The target is a protein from Chitinophagaceae with an outer-membrane beta-barrel domain. Its binding site is a largely aromatic and aliphatic surface formed by strands and neighbouring loops.

Target sequence: MKMLLVASMLIGMNVNAQSTASGTDATKVVFFEVGGPGLISVNYDMRFGKTNDGFGFRAGFGGWSLKNSKLLLIPLGLNYITGKNGRDYFEVGAGSTIVSNSDKDPGDGPFKNSFGFISLGYRKQPVDGGYFFKAALVPVFGKGFFWPYYAGVGFGYAF

Starting binder sequence: DIYKIIKKVRDIHYLIFKAGGSKEGRKEIRKKAKELAKIAKETDDPFIKLFLFVQLFMVYFFLNN

Here is the predicted structure of the unmutated complex.
């Protein structure tokens, strides 16, 4: 059940991107991420400019189905990527994850309430489209906690 | 329960931050990492397994350097 929900989210996020003619100026990415600010998530990322590098944003939808509640995460952030070879990039980013927890009083701690994050890592993002990969350290912080060595790995497609 | 797994991972990463420079701290980190690795091997949920593998990579990188 959890995997089918995640797969359905992936399909839903791709619909409008597929209606766009290929060869768009701004690089777009759809990727699945394990760890990172969405826990287990599907994500959309786009450069603001016409080059494959520079400033951009990410938005995603993640979650986990608990026995008595549902955990929904929406990571939103800005990032800057830079590199020399049109494929391999260093990423710096920051953002916040909106957390919807159906538990009325989930307590304090990671992924129970909304939190901030920083992303420091690597992207393989082909300039002509193709398979996308990222690996990042994602420090997370919130009310009463700081988690410096949290990490995320993502895989998807740039177009 | 994913929250229990998240807490275990955070505790190890935080222990690296607080006590990773000491011999006793590194010994405790290794013990806890072995416990998490066992959970990752025994779980049937592929998303929990992948999640733990990703987070344990940082721990083993630290312990081997």
């Amino acid at each position: 059940m959890k995997m089918l929900l995640v797969a359905s989210m992936l399909i839903g996020m791709n619909v409008n991107a597929q209606s766009t003619a290929s060869g768009t100026d701004a690089t777009k990415v759809v990727f699945f991420e394990v760890g990172g600010p969405g826990l287990i998530s599907v994500n959309y990322d786009m450069r603001f400019g016409k080059t494959n590098d520079g400033f951009g944003f990410r938005a995603g939808f993640g979650g986990w189905s608990l026995k008595n509640s549902k955990l929904l995460l929406i990571p939103l952030g800005l990032n800057y990527i830079t590199g020399k070879n049109g494929r391999d990039y260093f990423e710096v980013g920051a953002g916040s994850t909106i957390v919807s927890n159906s538990d009325k009083d989930p307590g304090d701690g990671p992924f129970k309430n909304s939190f901030g994050f920083i992303s420091l890592g690597y992207r393989k993002q082909p300039v002509d489209g193709g398979y996308f990969f990222k690996a990042a350290l994602v420090p997370v912080f919130g009310k009463g906690f700081f988690w410096p060595y949290y990490a995320g790995v993502g895989f998807g497609y740039a177009f | 329960d994913i929250y229990k797994i998240i807490k275990k991972v955070r505790d190890i990463h935080y222990l690296i931050f607080k006590a990773g420079g000491s011999k006793e701290g590194r010994k405790e980190i290794r013990k806890k990492a072995k416990e998490l690795a066992k959970i990752a091997k025994e779980t049937d949920d592929p998303f929990i397994k992948l999640f733990l593998f990703v987070q344990l990579f940082m721990v083993y990188f630290f312990l081997n350097n």

Every structure and binding effect described here is a computational prediction, not a measurement.

The 65-residue minibinder lays helix 1 mainly against the target's loops and Trp147, and helix 3 mainly against its strands. Each trial makes swaps in the binder and is compared with the reference, the best design so far.

## Trial 1

Binder Ile2 and Ile48 rest on target Trp64, and Phe17 on target Pro148 and Tyr149. Binder Gln55 lies against target Tyr150 and Ala151, hydrogen-bonding to the latter's backbone. Does p.Ile2Val/p.Phe17Met/p.Ile48Phe/p.Gln55Ala compromise binding?

Yes, predicted binding falls sharply, and no reliable pose emerges. Alanine cannot make glutamine's side-chain hydrogen bond, and phenylalanine may crowd target Trp64, but neither effect is isolated.

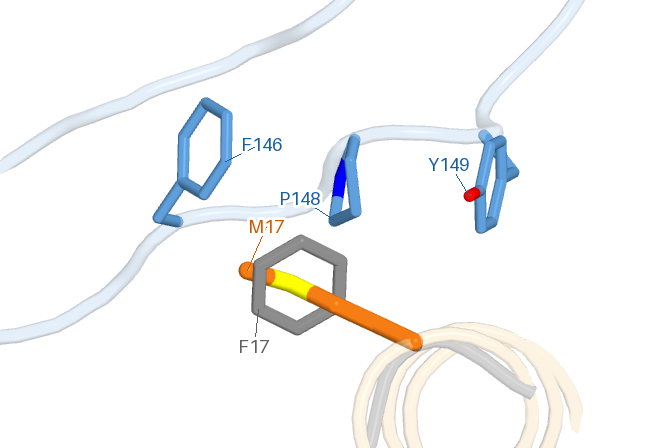
Binder p.Phe17Met overlaid on the reference pose near target Phe146, Pro148 and Tyr149, with the old side chain gray, the new one orange and target residues blue. Throughout, dashed lines are the polar contacts of just the one model drawn; the discussion ignores those that don't recur across predictions.

## Trial 2

Binder Phe47 covers target Met3, Phe32, Ile40 and Trp64. Is p.Phe47Ala a gain, a loss or a wash?

A predicted wash, so the reference stays. Alanine keeps only target Trp64, while binder Tyr14 picks up target Pro148. The ring appears dispensable despite its broad reach.

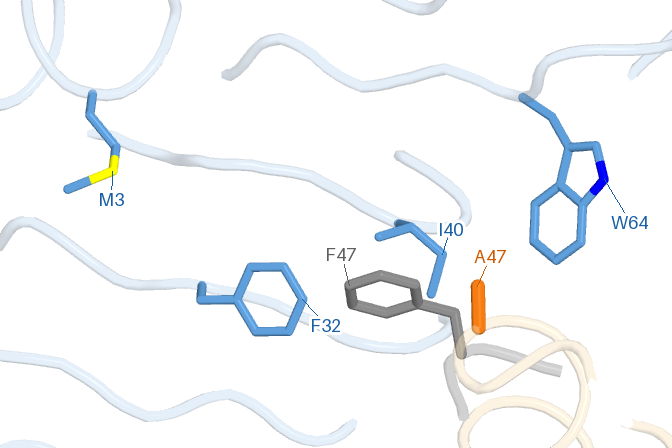
Binder p.Phe47Ala with target Met3, Phe32, Ile40 and Trp64.

## Trial 3

What happens to binding with p.Phe47Ile, which puts a branched side chain on the same target patch?

It is predicted to stay put, and phenylalanine remains. Isoleucine reaches target Ile40 and Trp64, more than alanine does, yet brings no benefit. Size seems to matter little here.

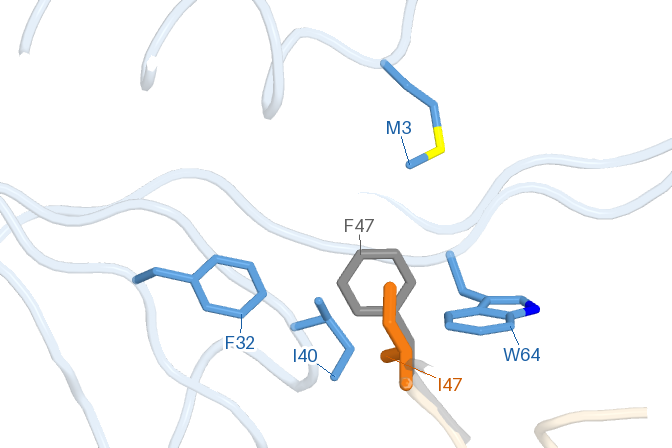
Binder p.Phe47Ile with target Met3, Phe32, Ile40 and Trp64.

## Trial 4

Binder Tyr14 grazes target Phe146, Ile48 meets target Trp64, and Met58 sits on target Tyr149. Would you expect p.Tyr14Asn/p.Ile48Val/p.Met58Ile to destabilise the complex?

No, the complex is predicted to be stabilised, and this becomes the reference. Binder Val48 retains target Trp64, Ile58 shifts to target Ala151, and Asn14 skims target Phe146, Trp147 and Pro148. Binder Tyr3 also gains target Phe111. Compact side chains may let the helices settle better, though the credit cannot be divided.

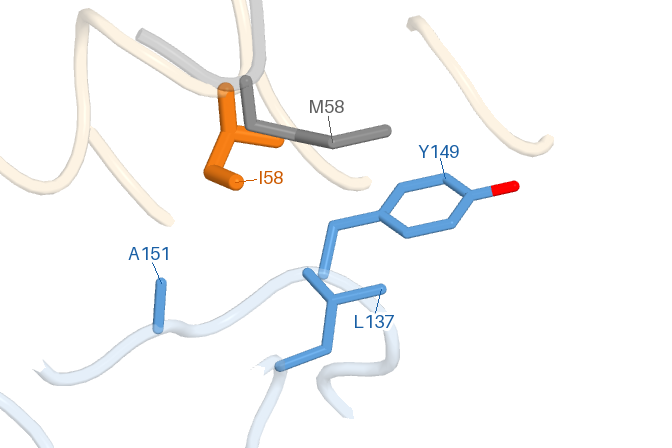
Binder p.Met58Ile with target Leu137, Tyr149 and Ala151.

## Trial 5

Binder Ile2 touches target Trp64, Ile6 nestles among target Leu39, Pro110, Phe111 and Trp147, and Arg10 lies along target Pro110 and Trp147. Would p.Ile2Leu/p.Ile6Gly/p.Arg10Ile hurt the binder's grip?

Yes, the modelled grip weakens greatly, with no dependable pose. Glycine is a plausible culprit because it empties a hydrophobic niche and favours helix fraying, but the other swaps may contribute.

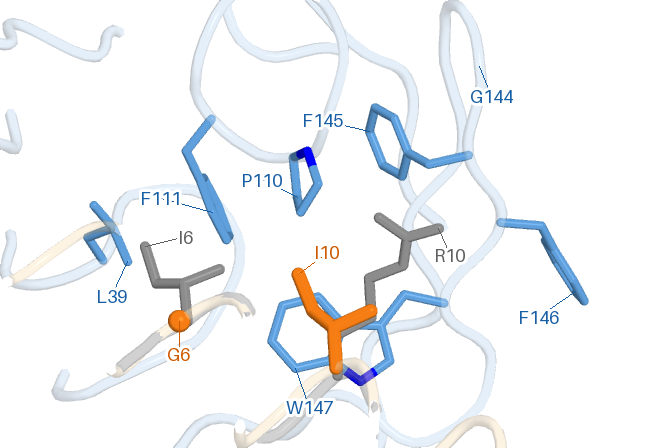
Binder p.Ile6Gly and p.Arg10Ile overlaid on the reference pose near target Leu39, Pro110, Phe111 and Trp147.

## Trial 6

Binder Arg10 still lies along target Pro110 and Trp147. Suppose you are deciding whether to order p.Arg10Met: does it bind better or worse?

Better, by prediction, and it takes over as the reference. Methionine keeps those partners and adds target Phe145, while binder Asn14 now hydrogen-bonds to the backbone of target Phe146. A flexible, uncharged chain probably suits these nonpolar rings better than arginine's charged tip.

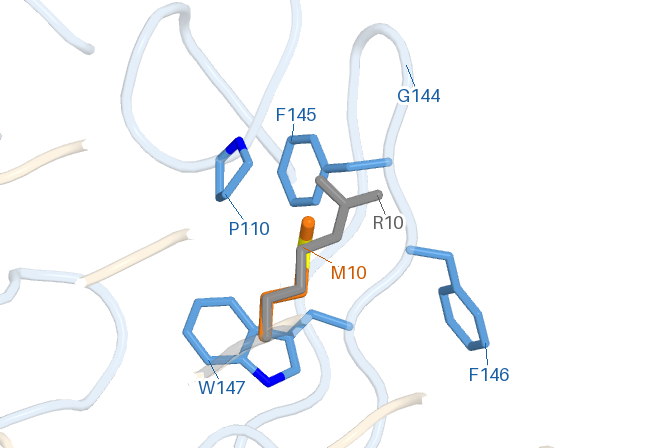
Binder p.Arg10Met with target Pro110, Phe145, Phe146 and Trp147.

## Trial 7

Binder Val48 rests on target Trp64, while binder Ala40 and Phe62 have no lasting target contact. Does p.Ala40Lys/p.Val48Ala/p.Phe62Ala compromise binding?

Yes, heavily in the prediction. Binder Ala48 still touches target Trp64, which Asp45 and Phe51 now also engage, and positions 40 and 62 stay clear. However, binder Met10 loses target Phe145, Asn14 loses its hydrogen bond, and Val54 loses target Ala151. These distant losses suggest a shifted binder.

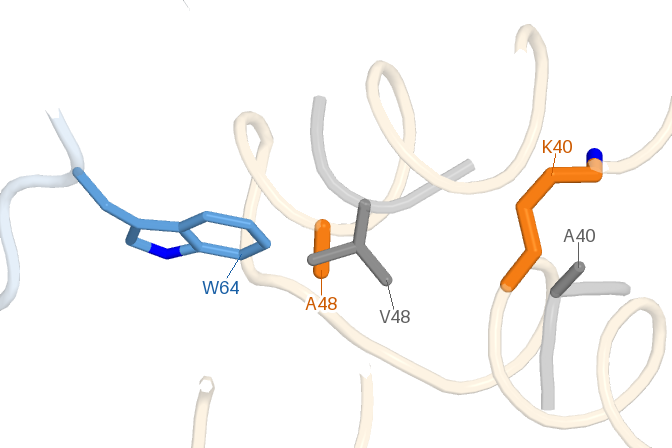
Binder p.Val48Ala and p.Ala40Lys, with target Trp64.

## Trial 8

Binder Ile6 and Met10 share target Pro110 and Trp147, Asn14 bonds to target Phe146's backbone, and Phe51 covers target Gly35, Leu39 and Tyr150. A quick check on p.Ile6Leu/p.Met10Val/p.Asn14Lys/p.Phe51Ile: gain, loss or wash?

A large predicted loss, leaving the pose uncertain. The hydrophobic positions stay hydrophobic, so shape may matter as well as greasiness, although losing asparagine could also contribute.

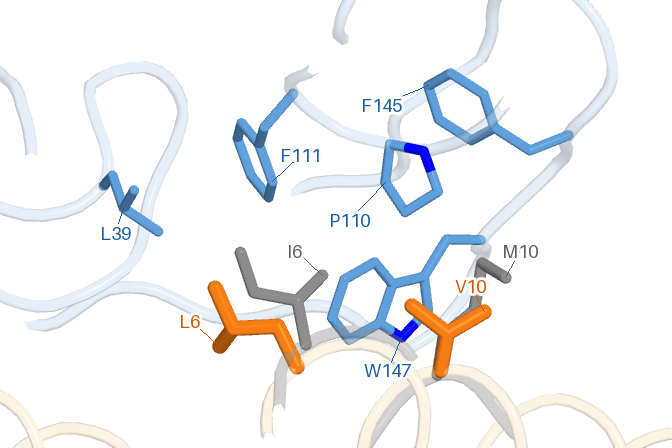
Binder p.Ile6Leu and p.Met10Val overlaid on the reference pose near target Leu39, Pro110, Phe111, Phe145 and Trp147.

## Trial 9

Binder Tyr3 contacts target Leu71, Phe111 and Lys112 and hydrogen-bonds to Asn101. Binder Phe47 meets target Phe32, Ile40 and Trp64, and Val54 lies on target Val34, Ala151, Gly152 and Val153. What happens with p.Tyr3Met/p.Phe47Tyr/p.Val54Thr?

Predicted binding drops steeply, and the binder cannot be placed reliably. Methionine lacks tyrosine's ring and hydroxyl, while threonine brings a polar group to a nonpolar strand surface. Either could be costly.

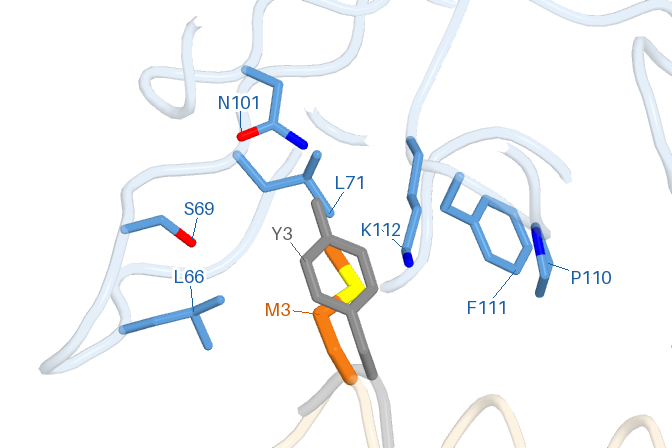
Binder p.Tyr3Met with target Leu71, Asn101, Phe111 and Lys112.

## Trial 10

Binder Lys7, Ile12 and Phe62 make no consistent contact with the target. Would you expect p.Lys7Arg/p.Ile12Ala/p.Phe62Ala to destabilise the complex?

No, modelled stability rises, giving a new reference. Binder Arg7 brushes target Asp108, Gly109 and Pro110, while the alanines stay off the target. Attraction to the aspartate is possible, but such light contact does not explain the gain. Since p.Phe62Ala is accepted here, trial 7's loss more likely stems from its other swaps.

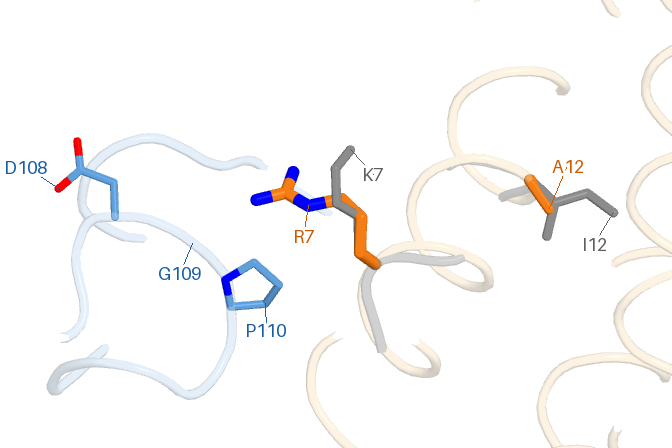
Binder p.Lys7Arg and p.Ile12Ala, with target Asp108, Gly109 and Pro110.

## Trial 11

Binder Ile2 touches target Trp64, Arg7 skims the target's Asp108 loop, and Phe51 covers target Gly35, Leu39 and Tyr150. Would p.Ile2Val/p.Arg7Lys/p.Phe51Tyr hurt the grip?

Yes, the predicted grip is far weaker. Binder Val2 adds target Leu66 and Ser69, and Tyr51 adds target Trp64, but Lys7 leaves the loop. Binder Tyr3 loses its packing and backbone hydrogen bond with target Phe111, and Phe47 loses target Trp64. The added hydroxyl may sit poorly in nonpolar surroundings and displace the binder.

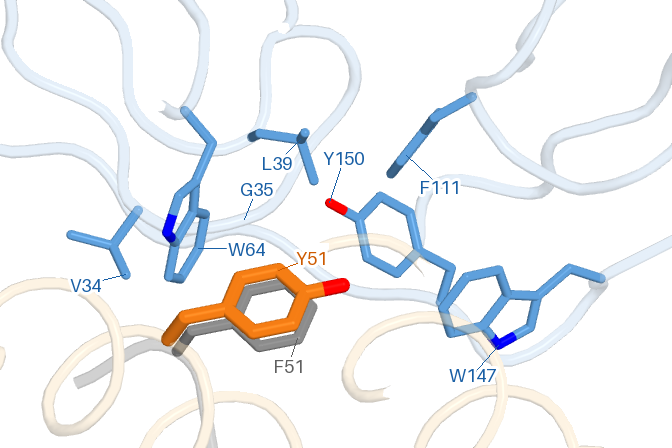
Binder p.Phe51Tyr with target Gly35, Leu39, Trp64 and Tyr150.

## Trial 12

Binder Ile2 and Val48 both meet target Trp64, and Ile58 rests on target Ala151. Before ordering p.Ile2Val/p.Val48Leu/p.Ile58Ala, would you expect better or worse binding?

Worse, according to the prediction. Binder Val2 and Leu48 keep target Trp64, and Val2 adds Leu66, but Ala58 only grazes target Tyr149 and Ala151. Binder Tyr3 and Arg7 gain contacts around target Pro106, while Tyr3 loses target Leu71, Lys112 and its bond to Phe111. The new contacts apparently do not repay those losses.

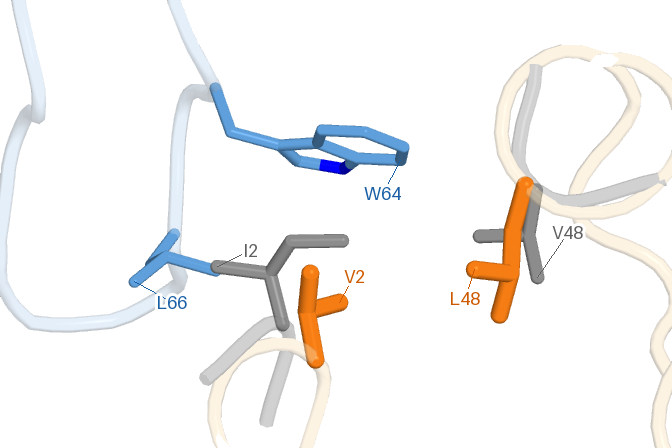
Binder p.Ile2Val and p.Val48Leu with target Trp64 and Leu66.

## Trial 13

Binder Ile2 meets target Trp64, Tyr3 hydrogen-bonds to target Asn101 and Phe111, and Met10 spans target Pro110, Phe145 and Trp147. Does p.Ile2Trp/p.Tyr3Leu/p.Met10Ile compromise binding?

Yes, computed binding suffers badly, and no trustworthy pose results. Tryptophan may be too bulky, leucine cannot make tyrosine's polar contacts, and isoleucine lacks methionine's reach. Their separate effects are unknown.

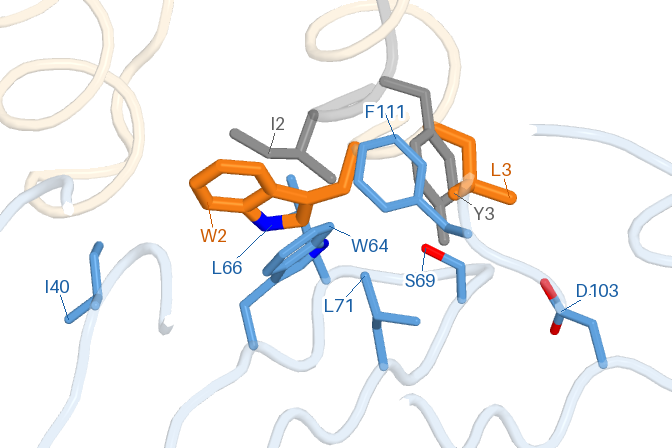
Binder p.Ile2Trp and p.Tyr3Leu with target Trp64, Leu66, Leu71 and Phe111.

## Trial 14

Binder Phe47 now touches target Lys2, Met3, Phe32, Ile40 and Trp64. Is p.Phe47Tyr alone a gain, a loss or a wash?

The prediction is a wash, leaving the reference unchanged. Tyrosine retains only target Ile40 and Trp64, again suggesting a forgiving position. This points to p.Tyr3Met, p.Val54Thr or both as the trouble in trial 9.

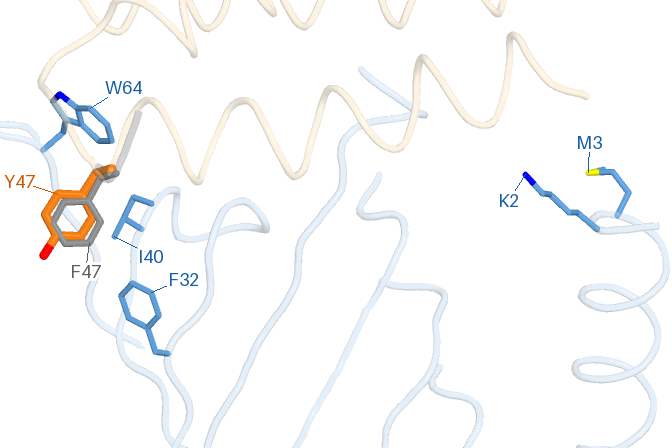
Binder p.Phe47Tyr with target Lys2, Met3, Phe32, Ile40 and Trp64.

## Trial 15

Binder Met10 spans target Pro110, Phe145 and Trp147, while Ala19 has no steady partner. Binder Gln55 and Ile58 both touch target Ala151, the glutamine bonding to its backbone. What happens with p.Met10Pro/p.Ala19Ser/p.Gln55Asn/p.Ile58Asn?

Predicted binding plunges, with no convincing pose. Proline may break helix 1, while asparagine may be too short at 55 and too polar at 58.

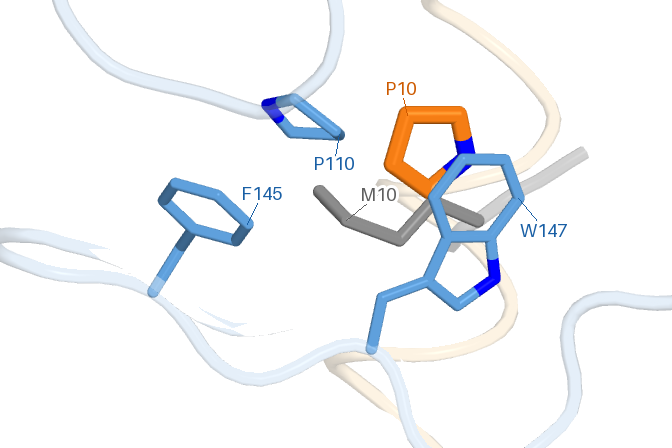
Binder p.Met10Pro with target Pro110, Phe145 and Trp147.

## Trial 16

Binder Ile16 and Phe17 lean on target Tyr149, while Lys18 and Gly21 have no stable target contact. Would you expect p.Ile16Val/p.Phe17Val/p.Lys18Leu/p.Gly21Asp to destabilise the complex?

No, it is predicted to be more stable and becomes the reference. Both valines keep target Tyr149, and binder Leu18 and Asp21 stay clear. Binder His13 gains target Tyr150, while Ile58 packs against target Tyr149 and hydrogen-bonds to it through its own backbone. Smaller side chains may let this loop sit closer, though no swap is tested alone.

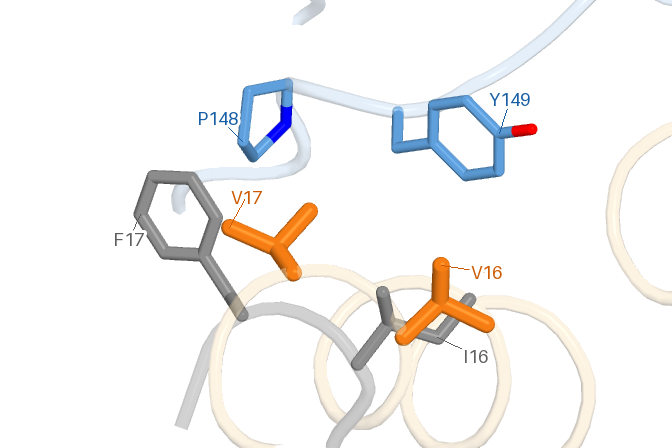
Binder p.Ile16Val and p.Phe17Val with target Pro148 and Tyr149.

## What this target wants

The best design comes from trial 16 and also carries the swaps of trials 4, 6 and 10. It is predicted to bind far better than the starting design, with a confidently modelled interface.

Final binder sequence: DIYKIIRKVMDAHNLVVLAGDSKEGRKEIRKKAKELAKIAKETDDPFVKLFLFVQLFIVYFALNN

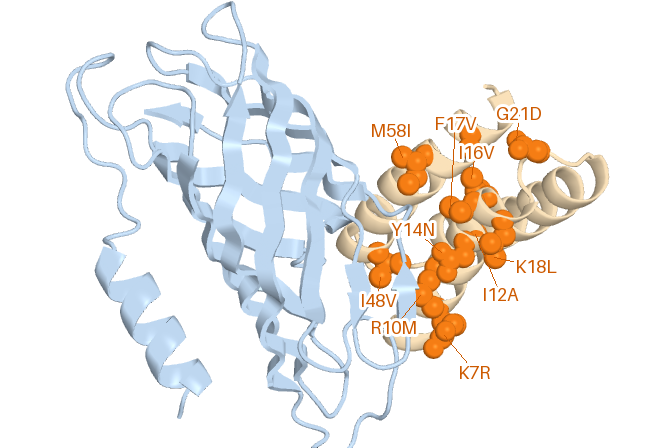
The whole final complex, with the target pale blue, the binder pale orange and side chains that differ from the start as orange spheres.

On binder helix 1, the predictions favour hydrophobic Ile6, Val9 and Met10 around target Trp147. Methionine at 10 is the only gain traced to a single swap. Binder Tyr3 supplies a ring and hydrogen bonds near target Asn101 and Phe111, His13 bonds to target Trp147 and Tyr149, and Asn14 to target Phe146's backbone. Valines at 16 and 17 suffice beside target Tyr149.

On binder helix 3, they favour nonpolar Leu50, Phe51 and Val54 over the strands, with Gln55 reaching target Ala151's backbone and Ile58 beside Tyr149. Binder Ile2 and Val48 give target Trp64 modest aliphatic partners. Position 47 tolerates alanine, isoleucine or tyrosine.

The predictions argue against glycine or proline in the binding stretch of helix 1, polar groups at binder positions 51, 54 and 58, and replacing Tyr3 or Gln55. These warnings come from combined swaps, so each remains an inference.